# A nanobody against an alphaproteobacterial DNA-binding protein

An aspartate sits on a loop just before a short helix in the target, a DNA-binding protein from Alphaproteobacteria. Around it lie a glutamate, small nonpolar side chains and further loops, forming the site that a nanobody is modelled to cover. All structures and binding effects here are computed, and none has been measured in a laboratory.

Target sequence, possibly a single domain of the protein: MSDAPSTIAPEFAGFFAALQERALAFPCCDTCARFHWYPMKACPHCRSSVISWRRIAGTGSLYSWTTVRHAFDPAWRDRLPYIVALVEFPDAPGVRLIANVAADPESLAIGMAVTPCFDDGVAIGKSGVTFVPAGNA

Starting nanobody: QVQLVESGGGLVQPGGSLRLSCVASGFTSSTYTMNWFRQAPGKEREFVAGVHSEYDVTYYADSVKGRFTVSRDDAKNTVYLQMNSLKPEDTGVYYCKRWDTDLGRYLWGQGTQVTVSS

A model of the two together, with the target as the first chain:
Amino acid sequence: MSDAPSTIAPEFAGFFAALQERALAFPCCDTCARFHWYPMKACPHCRSSVISWRRIAGTGSLYSWTTVRHAFDPAWRDRLPYIVALVEFPDAPGVRLIANVAADPESLAIGMAVTPCFDDGVAIGKSGVTFVPAGNA
Amino acid sequence: QVQLVESGGGLVQPGGSLRLSCVASGFTSSTYTMNWFRQAPGKEREFVAGVHSEYDVTYYADSVKGRFTVSRDDAKNTVYLQMNSLKPEDTGVYYCKRWDTDLGRYLWGQGTQVTVSS
């Protein structure tokens, strides 16, 4: 009877809507102008309920990561090795997004610039976006 | 059966150019990351440059940005490293590195020597 999308929490709708448009958006309190992650009913900084989704420039900064080289489930073997990272955003201070990074682990450094790649594939970091090292011309 | 073979190294004067090739054979994956590393005698191997085929993205160590370019020819299973404005600091054995999904490990080529000296 129920075919509601119970596997997708409604509070994340703004994030996934932006992903469908190949953009990143995060909740920002309209009262105190501070971003937060994850989405919340009330601002964790000032308790206001007036919160909007704001799109940001997608360039992030690599905060931390780990390399996964082993999977107990054989269905995941084609995804090894993968990097699970926390990514920060200069344009959304306070947000740390868990996401995959597509690069060689030995090429990574704390603080390096990364840019989002939006695809229809499964994101192992559960964010729906994969980051790559930023190019520099 | 599965292998990576580098070529194109040589002796060149400072300011010169070389193009390295990395030919992959026996890999079954359609997407890949292939990376160039280098090692000078007595030093740790260091990352130089790489490409991620799924996103068609190249990335570079700070020491080579603007001088080195990675490109690929998937029809020939080859990734290239174009090295311009070579410096003595670029001297070393250059290796390519790729994950082998069937073996569950990284594979390395045998390396090709690059020597930059007057």

Residues are numbered sequentially along each chain, without an antibody numbering scheme. The aspartate is target Asp104. At the start, binder Asn35 hydrogen-bonds to it, and binder Lys97 forms salt bridges with it and with target Glu106. The nanobody's CDR2 loop lies against target Ala102 and neighbouring strands, while CDR3 reaches target Leu80 and Pro81.

Each candidate makes a substitution in the working design, the best nanobody so far, and is compared with it.

## CDR1 and CDR3 against the target's loops

What does Thr33Asn do in CDR1? It is expected to enhance affinity, and it enters the working design. Threonine has no steady partner, whereas asparagine hydrogen-bonds to the backbone of target Ala103, probably because its amide reaches farther than a hydroxyl. Other changes may contribute: binder Glu54 gains a salt bridge with target Arg79, binder Trp99 meets target Arg69, and binder Thr101 leaves target Asp78.

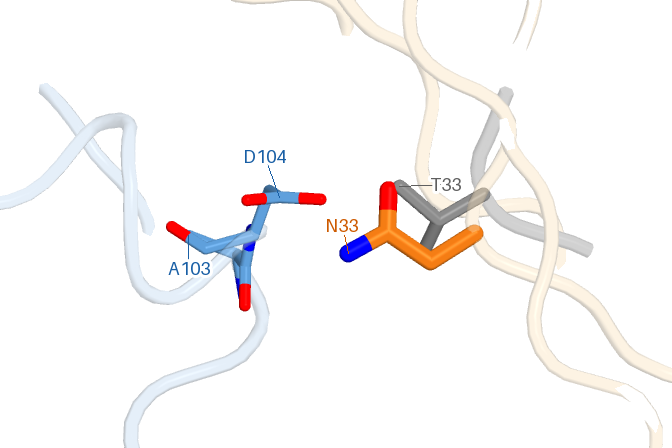
Thr33Asn near target Ala103 and Asp104, with the old side chain in gray, the new one in orange and target residues in blue. Only one of the repeated predictions is pictured each time, with dashes for its possible hydrogen bonds; only those that persist from model to model count as bonds in the text.

How does Tyr106Leu fare in CDR3? The predicted effect is strongly negative, so tyrosine stays. Its ring rests against target Pro81, a common pairing of aromatic and proline rings. The leucine candidate cannot be placed reliably on the target, which leaves open whether losing that contact is the cause.

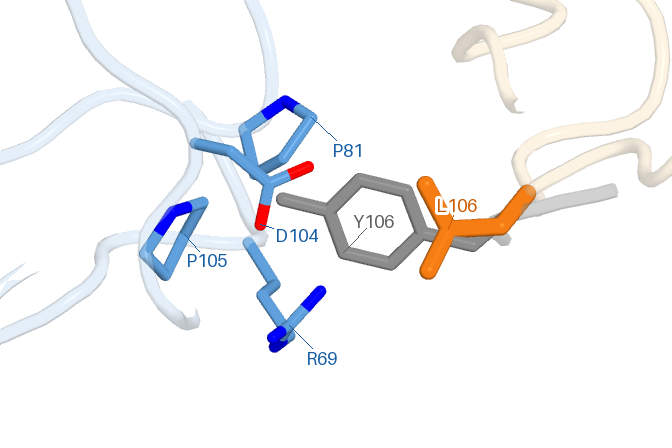
Tyr106Leu with target Arg69, Pro81, Asp104 and Pro105.

What happens with Asn33Val? This candidate is expected to be a much weaker binder and is set aside. Valine has no polar side-chain group to replace asparagine's bond to the target Ala103 backbone, and no dependable complex emerges. A purely nonpolar group probably suits this polar spot poorly.

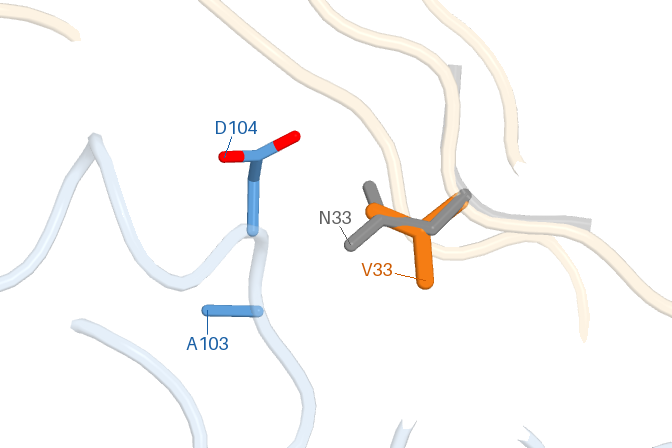
Asn33Val beside target Ala103 and Asp104.

What is the effect of a positive charge in CDR3, through Tyr106Arg? It is expected to reduce affinity, and the working design is unchanged. The ring contact with target Pro81 disappears, and the new arginine lies close to target Arg69. Repulsion between the two is a plausible cost.

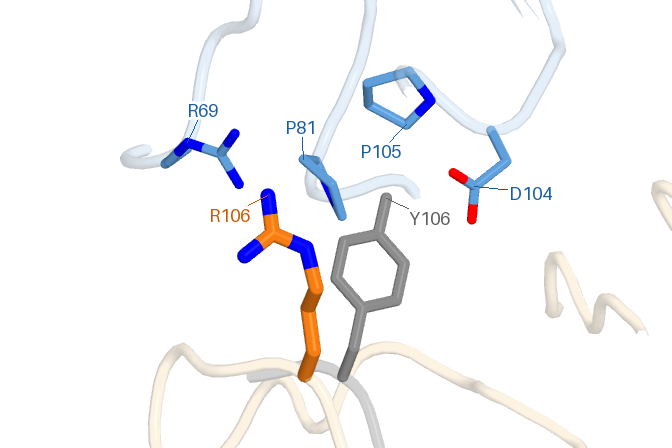
Tyr106Arg among target Arg69, Pro81, Asp104 and Pro105.

## The CDR2 side of the interface

What follows from removing a charge with Glu54Gln? Predicted affinity is essentially unchanged, and glutamate is retained. The salt bridge with target Arg79 is lost, and glutamine only grazes target Asp120. The bridge therefore seems to contribute little, as is common when water competes for both charges.

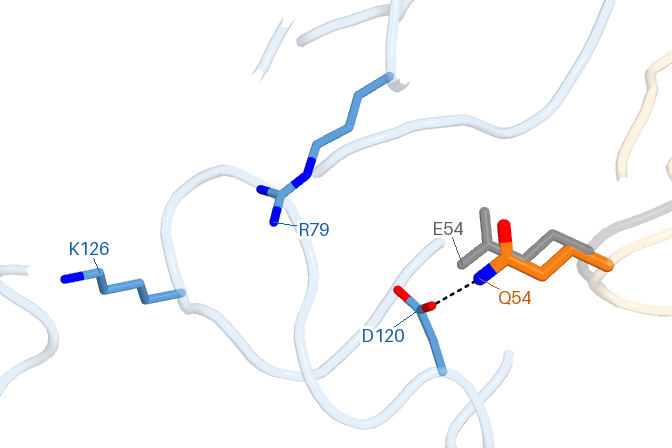
Glu54Gln with target Arg79, Asp120 and Lys126.

How does Tyr59Phe, which removes only a hydroxyl, compare? The predicted effect is negative, so it is not adopted. Tyrosine lies against target Ala103, Ser107 and Pro133 and hydrogen-bonds to the backbone of target Asp104. Phenylalanine keeps the alanine and proline contacts but loses the serine and the hydrogen bond, suggesting that the hydroxyl helps secure the ring.

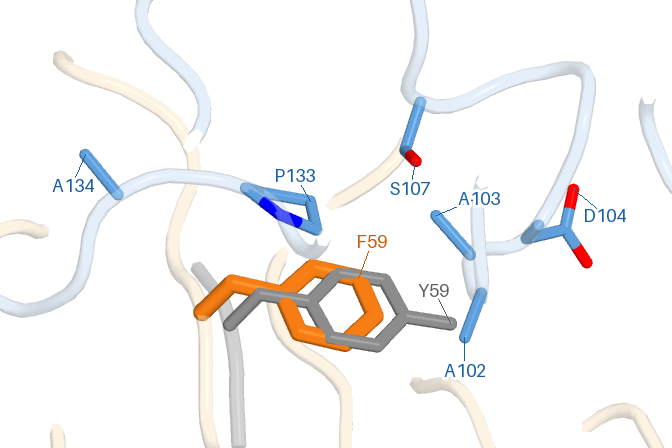
Tyr59Phe with target Ala103, Asp104, Ser107 and Pro133.

And Tyr59Asp at the same position? It is expected to reduce affinity sharply and is discarded. Its binding arrangement is too uncertain to interpret. Aspartate probably fails to fill the space between target Ala103 and Pro133, and it would bring negative charge toward an already acidic stretch.

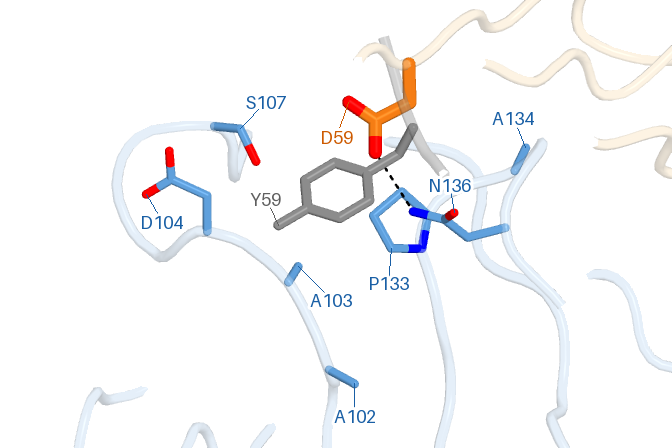
Tyr59Asp near target Ala103, Asp104, Ser107 and Pro133.

What does a larger ring do in Tyr59Trp? The candidate is expected to be a weaker binder, and tyrosine remains. Tryptophan preserves the contacts with target Ala103, Ser107 and Pro133, but hydrogen-bonds to Ser107 instead of the Asp104 backbone. The new bond apparently does not compensate, though the added bulk may also matter.

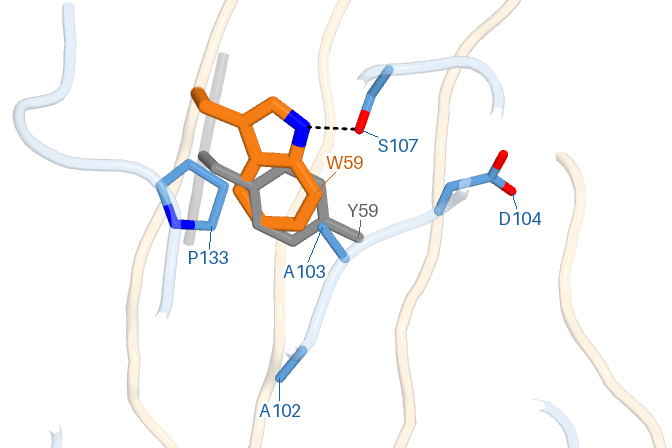
Tyr59Trp alongside target Ala103, Asp104, Ser107 and Pro133.

Where does the smaller ring of Tyr59His leave the design? The predicted effect is heavily negative, and the substitution is dropped. Histidine touches only target Pro133, and the nanobody shifts, separating binder Glu54 from target Arg79 and binder Tyr106 from target Pro81. Taken together, these candidates suggest that position 59 needs tyrosine's combination of ring, length and terminal hydroxyl.

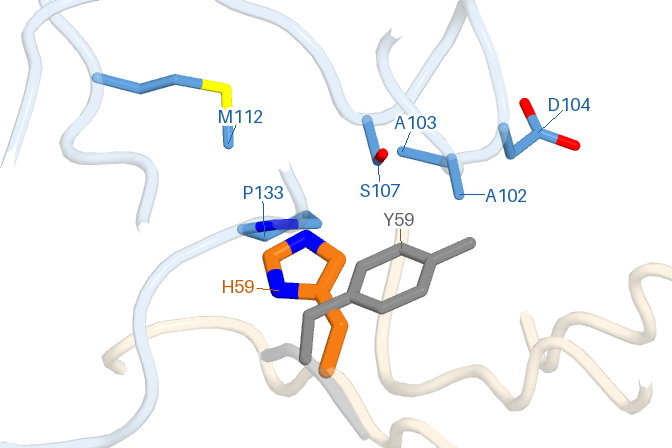
Tyr59His with target Ala103, Asp104, Ser107 and Pro133.

## Across the three CDRs

What comes of Trp99Ile in CDR3? It is expected to reduce affinity greatly, so tryptophan is kept. The broad indole ring spans target Arg69, Leu80 and Pro81, while the isoleucine candidate has no trustworthy placement. A compact aliphatic side chain probably cannot cover the same surface.

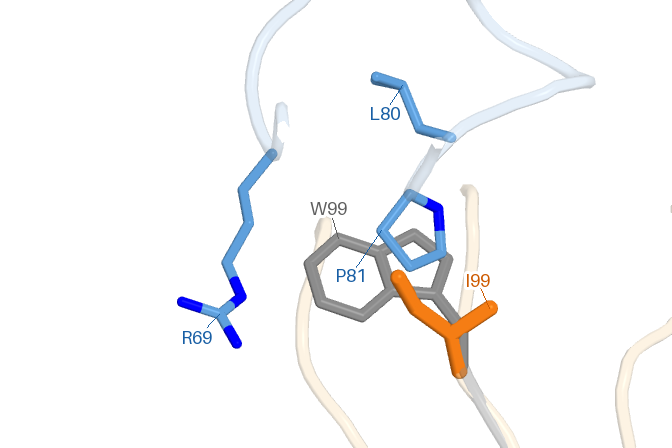
Trp99Ile laid onto the earlier design's pose, with target Arg69, Leu80 and Pro81.

How does CDR2 respond to Tyr55Lys? The candidate is expected to be a far weaker binder and goes no further. In the working design, tyrosine contacts target Ala102, Cys117 and Thr130 and hydrogen-bonds to the threonine. With lysine, the complex is unresolved. A likely explanation is the cost of putting a charge against this largely nonpolar patch.

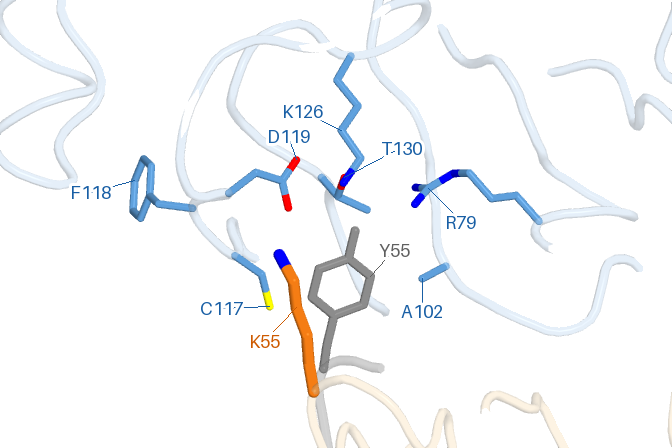
Tyr55Lys laid onto the earlier design's pose, near target Ala102, Cys117 and Thr130.

Back in CDR1, what does Asn33Ile do? The predicted effect is severely negative, and asparagine stays. Like valine, isoleucine cannot offer a side-chain hydrogen bond to target Ala103 and yields no credible complex. The starting threonine is also branched near the backbone yet is tolerated, so lack of polarity seems a better explanation than branching alone.

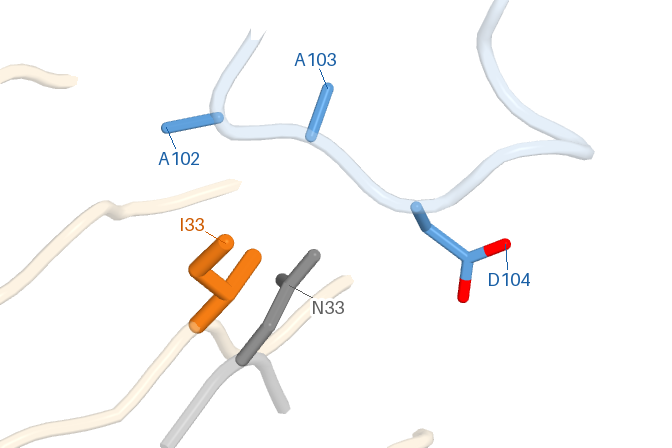
Asn33Ile beside target Ala102, Ala103 and Asp104.

## Asp104 and its flanks

What results from shortening a CDR1 side chain with Asn35Ser? It is expected to enhance affinity and joins Asn33 in the working design. Serine, like asparagine, touches and hydrogen-bonds to target Asp104. Binder Phe47 now meets that aspartate too, while binder Lys97 keeps its salt bridges but fits less closely against it. Binder Thr31 also gains a hydrogen bond to the target Asp78 backbone. The smaller side chain may let the aspartate settle more comfortably without losing its polar partner.

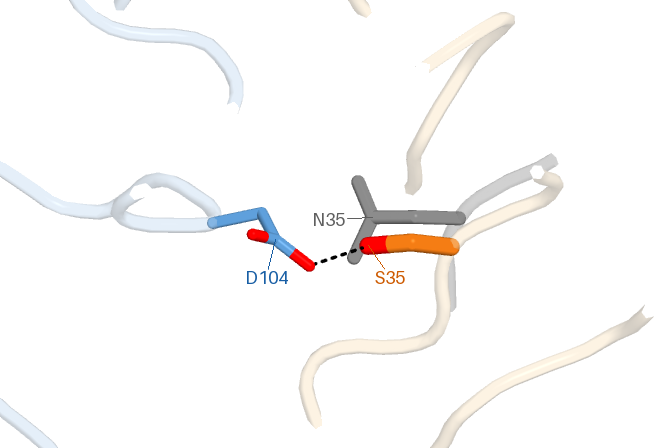
Asn35Ser next to target Asp104.

How does Tyr55Val compare in CDR2? The predicted effect is about neutral, so tyrosine is retained. At this stage, tyrosine contacts target Ala102 and Thr130 and hydrogen-bonds to the latter. Valine gives up Thr130 but touches target Ala102, Cys117 and Val122, and binder Glu54 also reaches Val122. Set beside the lysine result, this suggests that nonpolar contact matters more here than the ring or its hydroxyl.

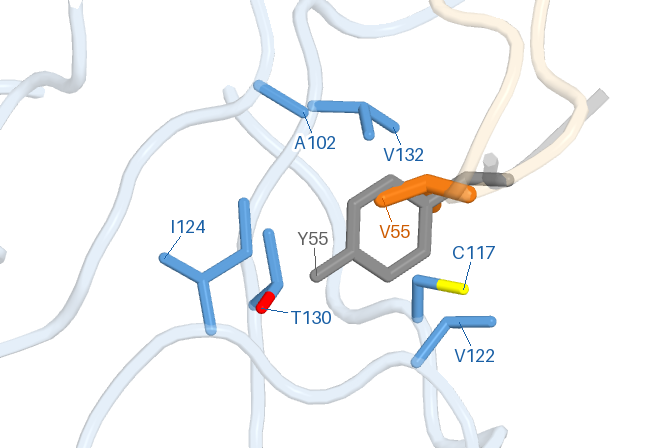
Tyr55Val with target Ala102, Cys117, Val122 and Thr130.

What about Tyr106Ile in CDR3? It is expected to leave affinity much the same and is not carried forward. Isoleucine loses target Pro81 and finds no lasting partner. Binder Tyr55 gains contact with target Val132, while binder Thr31 and Asp102 lose their bonds to target Asp78 and Arg77, respectively. The ring contact thus appears dispensable in this design. The contacts do not explain why leucine fares so differently, although that candidate lacks Ser35.

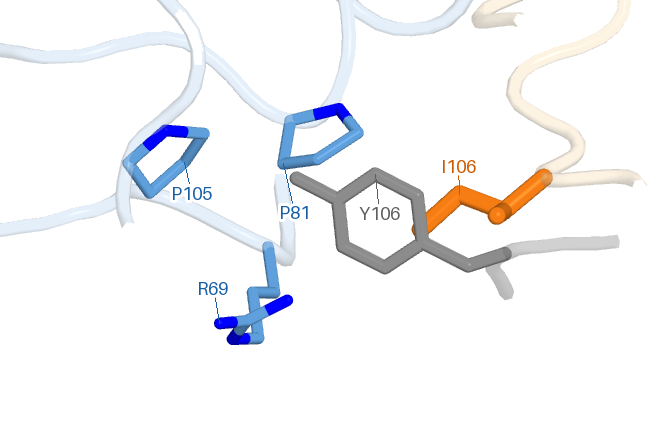
Tyr106Ile near target Arg69, Pro81 and Pro105.

What happens when Lys97Leu removes a charge from CDR3? A large loss of affinity is expected, and lysine remains. Its salt bridges with target Asp104 and Glu106 are impossible for leucine, and the candidate has no well-defined position on the target. Covering those neighbouring acids without a countercharge is probably costly.

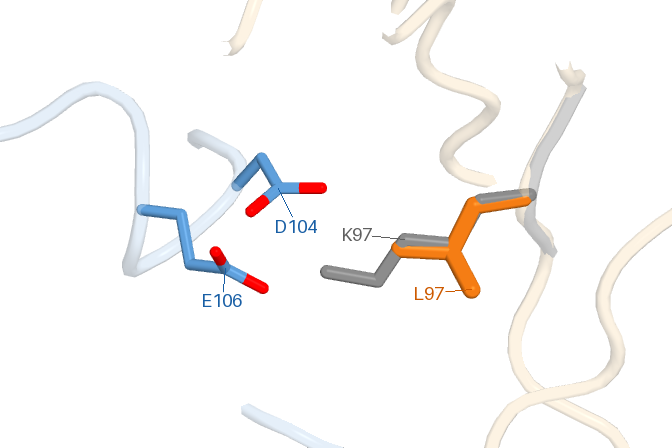
Lys97Leu laid onto the earlier design's pose, with target Asp104 and Glu106.

What does His52Val do in CDR2? This candidate is expected to be a stronger binder and becomes the working design. Both side chains touch target Ala102, whose methyl group may suit a small nonpolar neighbour better than a polar ring. The surroundings also rearrange. Binder Glu54 gains a salt bridge with target Lys126 but approaches the like-charged target Asp119. Binder Tyr55 hydrogen-bonds to that aspartate and leaves Ala102, while binder Thr31 and Asn33 lose their bonds to the target backbone. With such mixed changes, no single contact clearly explains the gain.

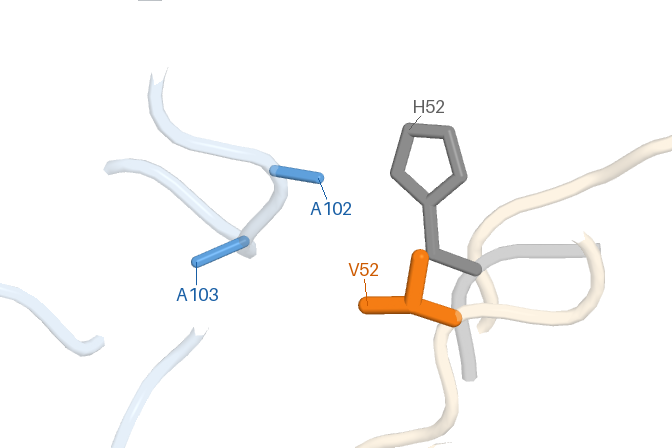
His52Val beside target Ala102 and Ala103.

## The resulting complex

The best design overall carries Thr33Asn + Asn35Ser + His52Val. It is expected to be a much stronger binder than the starting nanobody, and its interface is predicted with confidence.

Final nanobody: QVQLVESGGGLVQPGGSLRLSCVASGFTSSTYNMSWFRQAPGKEREFVAGVVSEYDVTYYADSVKGRFTVSRDDAKNTVYLQMNSLKPEDTGVYYCKRWDTDLGRYLWGQGTQVTVSS

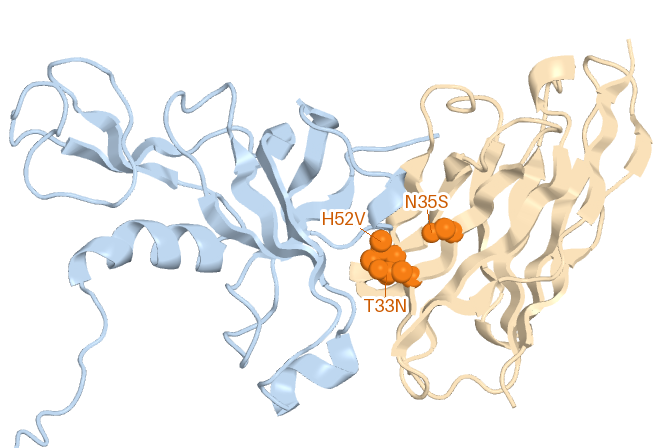
The whole final complex, with the target in pale blue, the binder in pale orange and side chains that differ from the start as orange spheres.

## What this target wants from a binder

The predictions favor an interface centred on target Asp104. Binder Lys97 supplies a positive charge for it and for target Glu106, and a small hydrogen-bonding serine is preferred to asparagine at binder position 35. Binder Tyr59 bonds to the aspartate's backbone while covering target Ala103, Ser107 and Pro133, and no tested replacement matches it. The framework residues Phe37 and Phe47 also touch the aspartate, though neither is varied.

On the flanks, the predictions favor the broad ring of binder Trp99 over target Leu80 and Pro81, and a compact valine at binder position 52 against target Ala102. Binder position 55 accepts tyrosine or valine, and position 54 accepts glutamate or glutamine. Asparagine is preferred at binder position 33, even though its hydrogen bond is absent from the final model. Binder position 106 works with tyrosine or, alongside Ser35, isoleucine.

The predictions argue against branched nonpolar residues at binder position 33, lysine at 55, and leucine or arginine at 106. They likewise disfavor giving up the hydroxyl-tipped ring of Tyr59, the charge of Lys97 or the breadth of Trp99.